Edits to a minibinder against Paenibacillus phosphoglycerate mutase

The target was phosphoglycerate mutase from Paenibacillus, possibly a single domain of the protein. The site was formed mostly by loops, with contributions from helices and a strand.

Target sequence: MNMTGTGINQPPAEMVNQLQQGGYVLYFRHAQPAETSGDPGLSAEGQEKAALLGNWMREQNIKLSLPVLTSPTHRTQETGKAAFQSIRVEEALAHMDTLFMENPAGEAMVMKTRLVSLLESIPSESTNTVLVAHSFSFNNQIKARPYLGLILLKPKGEGQGYEIADAFDF

Starting 86-residue minibinder: MKELEEILKKAANMSYEDAKKYLSKNQNRIYSLLESMLSKEKFEVFKEAAKSLKSKNAYAILFLIVKVLKDAGYEDIADAIEREVF

Backbone model:
Amino acid sequence: MNMTGTGINQPPAEMVNQLQQGGYVLYFRHAQPAETSGDPGLSAEGQEKAALLGNWMREQNIKLSLPVLTSPTHRTQETGKAAFQSIRVEEALAHMDTLFMENPAGEAMVMKTRLVSLLESIPSESTNTVLVAHSFSFNNQIKARPYLGLILLKPKGEGQGYEIADAFDF
Amino acid sequence: MKELEEILKKAANMSYEDAKKYLSKNQNRIYSLLESMLSKEKFEVFKEAAKSLKSKNAYAILFLIVKVLKDAGYEDIADAIEREVF
Repeated sequence: MNMTGTGINQPPAEMVNQLQQGGYVLYFRHAQPAETSGDPGLSAEGQEKAALLGNWMREQNIKLSLPVLTSPTHRTQETGKAAFQSIRVEEALAHMDTLFMENPAGEAMVMKTRLVSLLESIPSESTNTVLVAHSFSFNNQIKARPYLGLILLKPKGEGQGYEIADAFDF
Repeated sequence: MKELEEILKKAANMSYEDAKKYLSKNQNRIYSLLESMLSKEKFEVFKEAAKSLKSKNAYAILFLIVKVLKDAGYEDIADAIEREVF
């Protein structure tokens, strides 16, 4: 069977090779949240699938730049903890709207500048940067992803932009 | 309050193209509801931020509205939308 562990999909070999080479920014939507009101953590299924994702990445020898970065919500933090253990809250991931502002001012400019830096920075030494955040579309061509969906971004260096390389729904 | 939540949740469950059209069609109503819920100062800040959004990315607009609702103390509505959509 081509699936490792019940409940997550496996990307094609070409993408596995890219992840193993490193140099990417991995933008994940959080796993399934609990159905309670407020800012809940993950459902039991969400916890299990996040852990399966993390185990799969380790089994494939995919190197990550740690800590992984999460938005401040409980569901993103719990996703990061369950999959990757080492997390740090990055406030800018709560402000994805600023990425598309033309002339932001004040705090919006600070948030946009931080987001652009995260997306353009080449991670060190064959690692991948991990962002655990929210469903989002970086351009009109890539749909927002489901829970644990990945948008694979290729940074070109600070001030040099980035590309949307691929997407995959785990 | 209930009407705004329903509009935003509906937009969030549409395709990108449909959400863009739906939000544009309902822009006046959304703005009217936000104007009634927010202080004058916060509503003007929202309008300026909304004008700066390049290409009217539907997810960026929804993200902005959720942030504005949280800042204004409408956390229950904002959290419900954020959890379901984002």

Every structure and binding outcome described here was predicted by computation rather than measured. A script chose the edits, and each design was built on and compared with the running best.

Design 1 combined Y59L, R83K and F86L, and was predicted to be advantageous. In binder helix 4, Leu59 kept the tyrosine's contacts with target Phe136 and Ala144 and added Ser137. In helix 5, Lys83 still lay against target Pro33 and hydrogen-bonded to the Thr36 backbone, but exchanged Ser37 and Gly38 for Pro40. The binder's terminal Leu86 retained packing against target His134 and a backbone bond to Ser135, while its other backbone partners shifted from His30 and His134 to Arg29 and His30. Smaller side chains may have fitted these loops better, although no single edit could be credited. All three were carried forward.

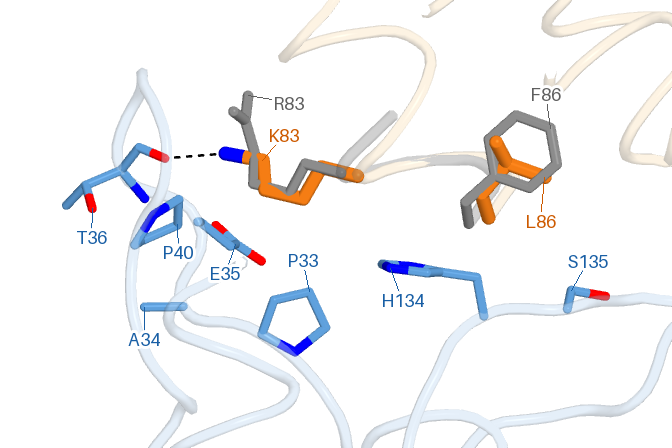
R83K and F86L, with old side chains in gray, new ones in orange and target residues, including Pro33, Thr36, Pro40 and His134, in blue. Here and below, any dashes link polar atoms that lie close in one sampled model; the text counts only contacts that most of the models share.

In design 2, L53Q and L86P were predicted to be severely damaging. The binder could not be placed reliably, so only the old contacts offered clues. Its Leu53, in helix 3, had rested on target Phe100 and Met101, a nonpolar surface probably less suited to glutamine. Proline at position 86 would restrict a backbone that had bonded to target Arg29, His30 and Ser135, and remove its amide hydrogen. Neither edit was kept.

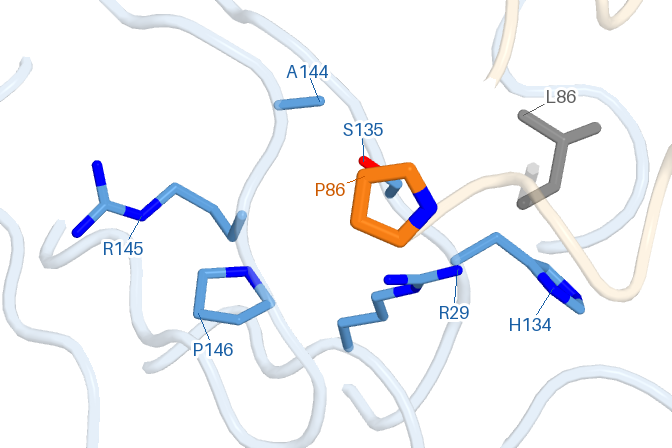
L86P laid onto the earlier design's pose, near target Arg29, His134 and Ser135.

Design 3 paired Y16T with L86H and was predicted to be highly damaging, leaving the running best unchanged. Tyr16, in binder helix 2, had touched and hydrogen-bonded to target Asn140. Histidine put a polar ring where binder Leu86 had offered target His134 a nonpolar surface. With the new complex uncertain, the two effects could not be separated.

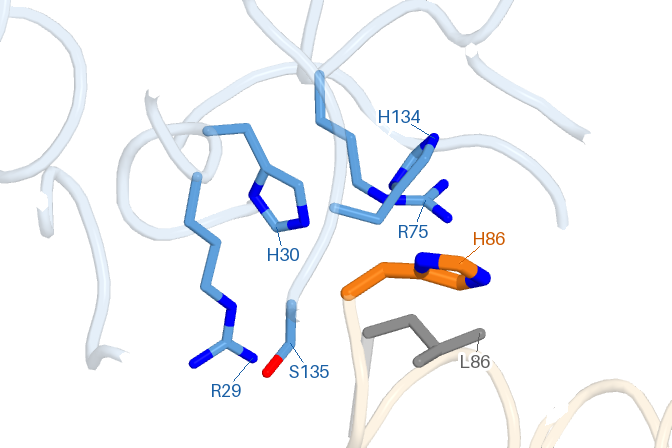
L86H among target Arg29, His30, Arg75, His134 and Ser135.

K67R, the sole edit in design 4, was predicted to be advantageous and entered the running best. Lys67 in binder helix 4 had contacted target His95 and Asp97, with a hydrogen bond to the former and a salt bridge to the latter. Arginine kept the His95 packing and the salt bridge but gained no partner. Its broad guanidinium group may have paired better with the carboxylate, though the contacts alone did not explain the gain.

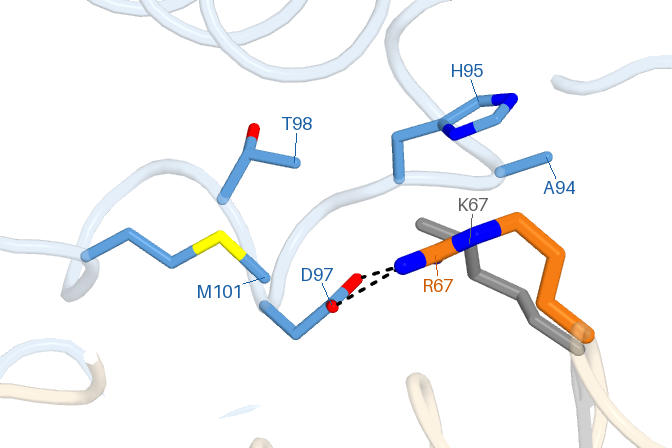
K67R beside target His95, Asp97 and their neighbours.

For design 5, K83Y together with L86R was predicted to be strongly damaging, and both were discarded. No dependable arrangement of the complex emerged. A rigid tyrosine could hardly reproduce the bonds from binder Lys83 to the backbone of target Ala34, Glu35 and Thr36. Arginine at position 86 would also bring positive charge close to target Arg29. Either change might have been responsible.

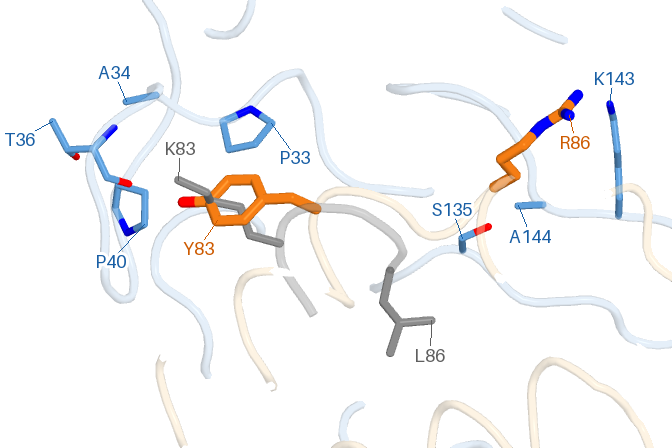
K83Y and L86R laid onto the earlier design's pose, with target Pro33, Thr36, Pro40 and Ser135.

Design 6 introduced Y16E and E82S, a pair predicted to be advantageous. Binder Tyr16 had leaned on target Asn140, whereas Glu16 only grazed Asn140 and Lys143. In helix 5, Ser82 replaced the glutamate's salt bridge to target Arg75 with side-chain and backbone hydrogen bonds. The backbone of binder Ala12 also gained a bond to target Arg145, although Leu59 and Lys83 lost target Ala144 and Ala34, respectively. An acid near Lys143 or the new bonding to Arg75 may have helped. Both edits were retained.

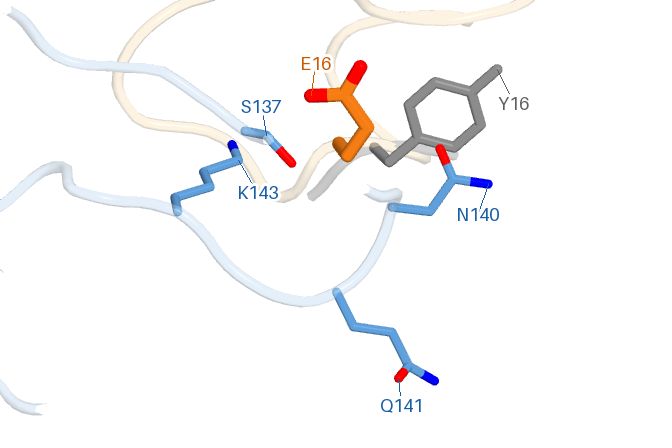
Y16E with target Ser137, Asn140, Gln141 and Lys143.

In design 7, N13D was predicted to be tolerated, with essentially no change. Asn13 in binder helix 1 had only brushed target Arg145, and aspartate made no persistent contact. An opposite charge nearby was evidently not enough to create a salt bridge. The running best kept Asn13.

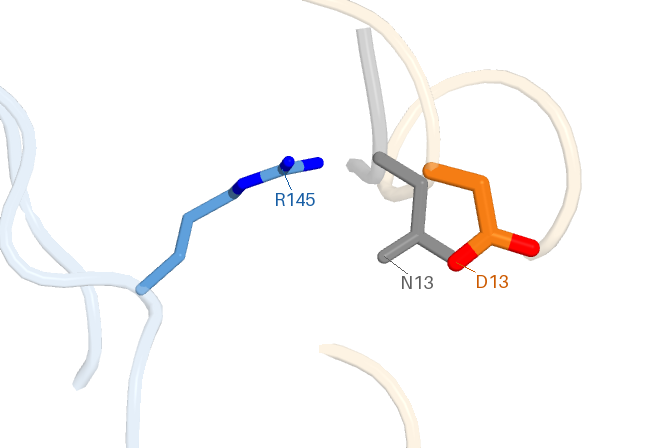
N13D and target Arg145.

Design 8, carrying A12E and L86E, was predicted to be severely damaging and was set aside. Its position on the target was unresolved. Binder Ala12 had engaged target Arg145 through its backbone, a bond that needed no long side chain. Glutamate at position 86 might seem to complement target Arg29, but it sacrificed the leucine surface that met His134, which may have mattered more.

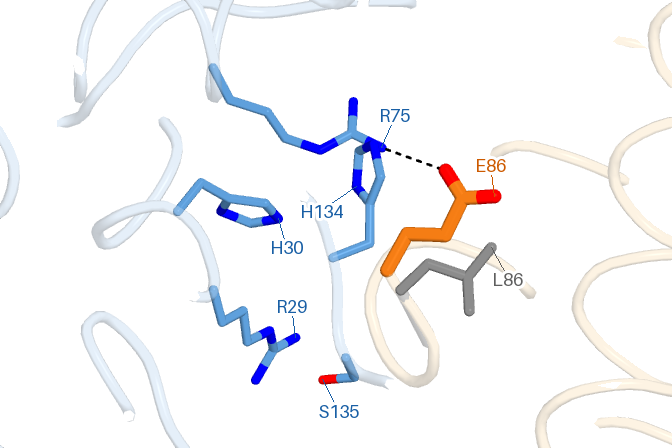
L86E among target Arg29, His30, Arg75, His134 and Ser135.

A60N and F63L, in design 9, were predicted to be highly damaging and were not adopted. In binder helix 4, Ala60 had sat against target Asp97 and Phe100, while Phe63 spanned Ala94, Met96, Asp97, His134 and Phe136. The new contacts could not be established. Asparagine may have crowded the space occupied by alanine, or leucine may have been a poor substitute for a flat ring.

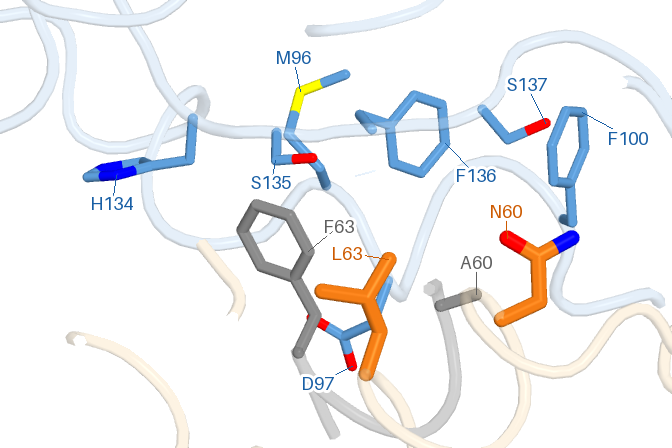
F63L and A60N with target Met96, Asp97, Phe100, His134 and Phe136.

Design 10 made the single edit V68S, which was predicted to be advantageous and was carried forward. Neither valine nor serine at this helix 4 position made lasting contact with the target. Elsewhere, binder Asn13 gained a hydrogen bond to target Arg145, and binder Lys83 recovered its bond to the target Ala34 backbone. The benefit was presumably indirect, perhaps through a small adjustment of the binder's helices.

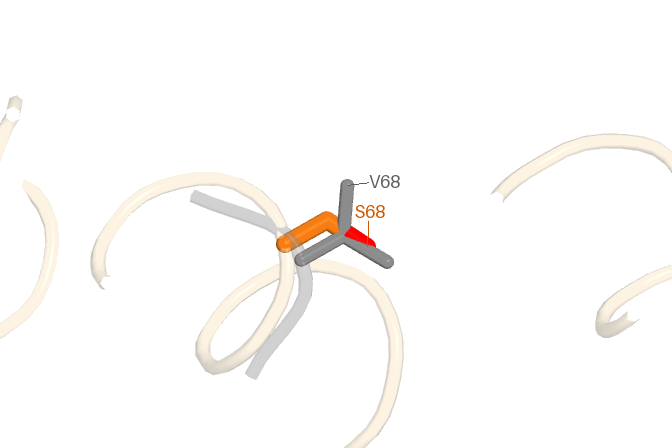
V68S, with no target residue close enough to be drawn.

Design 11 joined K56V to L64N and was predicted to be damaging. Unlike the lysine, Val56 in binder helix 3 met target Phe100 and bonded through its backbone to Asn140. Asn64 in helix 4 pressed against target Asp97, which leucine had only skimmed. However, binder Ser52 and Lys54 lost contacts with target Glu102, and binder Lys83 lost its bond to Ala34. These losses may have outweighed the local gains, and the edits were dropped.

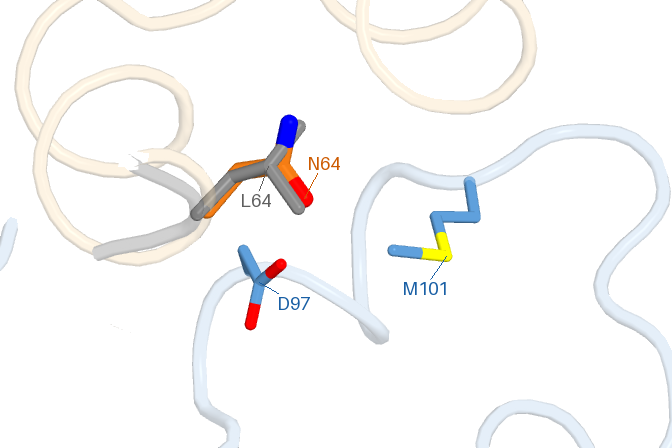
L64N beside target Asp97 and Met101.

L53I alone, in design 12, was predicted to be tolerated but neutral. Binder Leu53 had nestled against target Asp97, Phe100 and Met101, and isoleucine reached the same residues only lightly. Binder Leu64 gained contact with Asp97, while binder Lys54 lost target Glu102, so the changes may have balanced. The running best retained leucine.

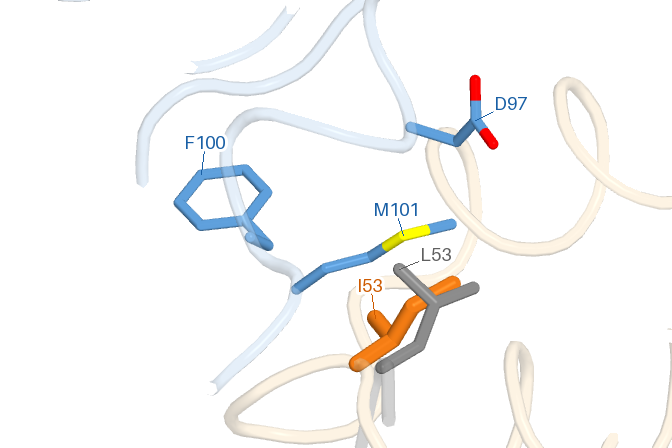
L53I facing target Asp97, Phe100 and Met101.

Design 13 combined L53I, L59A and F63R, and was predicted to be strongly damaging. No reliable complex was obtained, and the set was rejected. Because L53I had been neutral alone, suspicion fell on its companions. Alanine removed most of the side chain with which binder Leu59 had met target Ser135, Phe136, Ser137 and Lys143. Arginine at position 63 put a flexible, charged group where a ring had lain against target Met96 and Phe136.

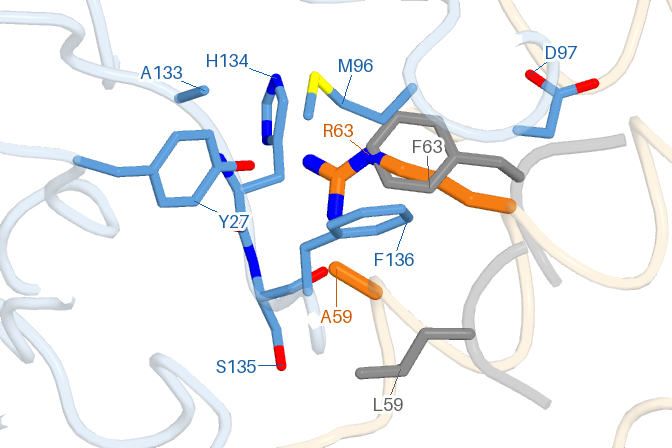
F63R and L59A laid onto the earlier design's pose, near target Met96, Asp97, His134 and Phe136.

Design 14 combined A19G, L53I and F63H, a set predicted to be advantageous. Binder His63 kept the phenylalanine's contacts with target Met96, Asp97, His134 and Phe136, gave up Ala94 and added a hydrogen bond to the Ser135 backbone. Ile53 again made only light contact, and position 19 in helix 2 had no stable target partner before or after. The backbone of binder Ala12 switched from target Arg145 to Lys143. A ring able to both pack and hydrogen-bond was a plausible explanation, but F63H was never tested alone. All three edits joined the running best.

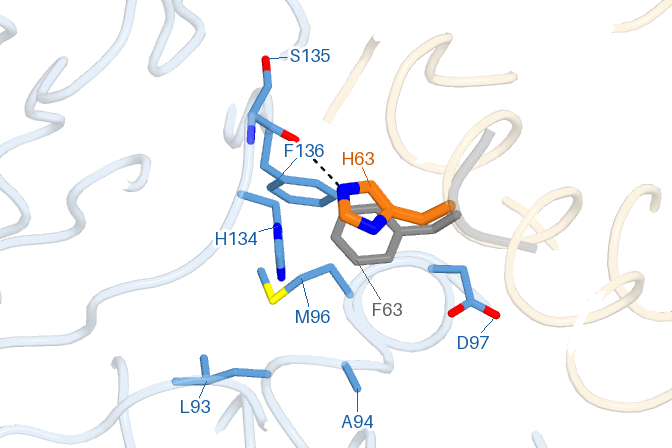
F63H surrounded by target Met96, Asp97, His134, Ser135 and Phe136.

In design 15, I61F and L62I were predicted to be advantageous, and both were kept. Neither helix 4 position engaged the target consistently, before or after. Binder Glu16 gained contact with target Lys143, and binder Ser52 now bonded to the target Glu102 backbone through its side chain instead of its main chain. Binder Lys54 lost its contacts with target Phe100 and Glu102. Repacking within the binder may have adjusted the interface, but these mixed changes gave no clear cause.

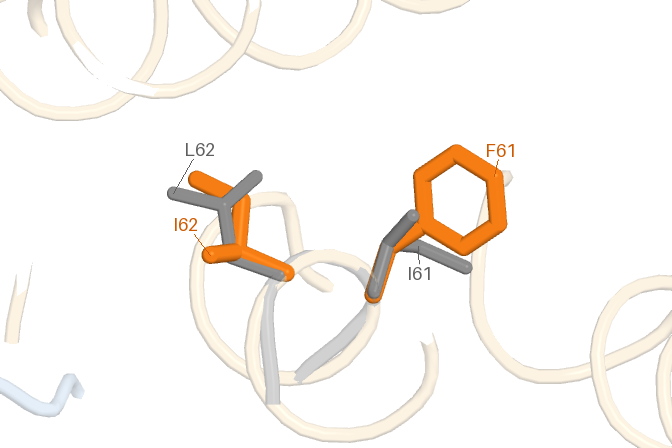
I61F and L62I, with no target residue near enough to be shown.

E16R and L59I, in design 16, were predicted to be damaging and were not retained. Binder Glu16 had touched target Ser137, Asn140 and Lys143, whereas arginine kept only Asn140. Ile59 held on to target Phe136 but lost Lys143, as did the backbones of binder Ala12 and Met14. Binder His63 also lost target His134. Charge repulsion from Arg16 or the different branching of Ile59 could have dislodged Lys143.

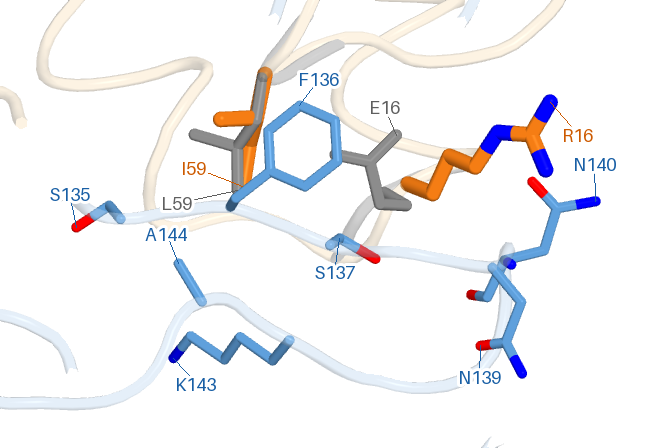
L59I and E16R with target Phe136, Ser137, Asn140 and Lys143.

Design 15 was the overall best and was predicted to be far better than the start. It carried Y16E, A19G, L53I, Y59L, I61F, L62I, F63H, K67R, V68S, E82S, R83K and F86L.

Final sequence: MKELEEILKKAANMSEEDGKKYLSKNQNRIYSLLESMLSKEKFEVFKEAAKSIKSKNALAFIHLIVRSLKDAGYEDIADAISKEVL

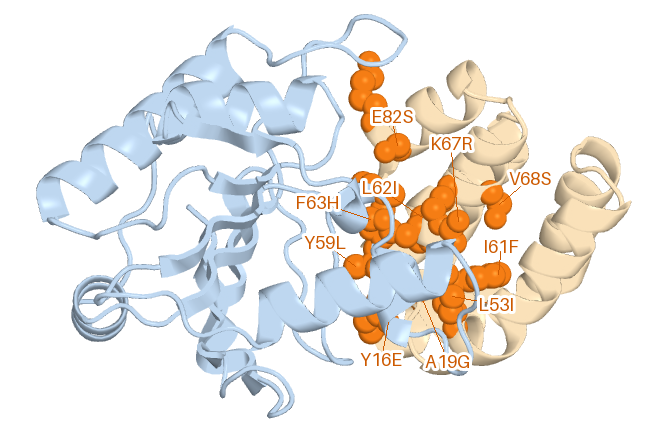
The whole final complex, with the target in pale blue, the binder in pale orange and side chains that differ from the start as orange spheres.

Overall, the predictions favored an interface built around binder helix 4 and the C terminus. In helix 4, this meant leucine at 59 against target Phe136, a small alanine at 60 against Phe100, a flat ring at 63 (histidine also reached the Ser135 backbone), and arginine at 67 opposite Asp97. Toward the terminus, they favored serine at 82 for target Arg75, lysine at 83 for the backbone around Thr36, and leucine at 86 against His134, with its backbone available for hydrogen bonds. On the flanks, leucine or isoleucine at 53 suited target Phe100 and Met101, and glutamate at 16 suited Lys143. Positions without direct contact also counted, as Ser68 and the pair Phe61 and Ile62 showed.

The predictions disfavored designs with proline, histidine or a charged residue at 86, leucine or arginine at 63, alanine or isoleucine at 59, arginine at 16, or the pair Val56 and Asn64. Each of these edits came with others, so the warnings were inferences, the most consistent being to keep a hydrophobic side chain and an unrestricted backbone at position 86.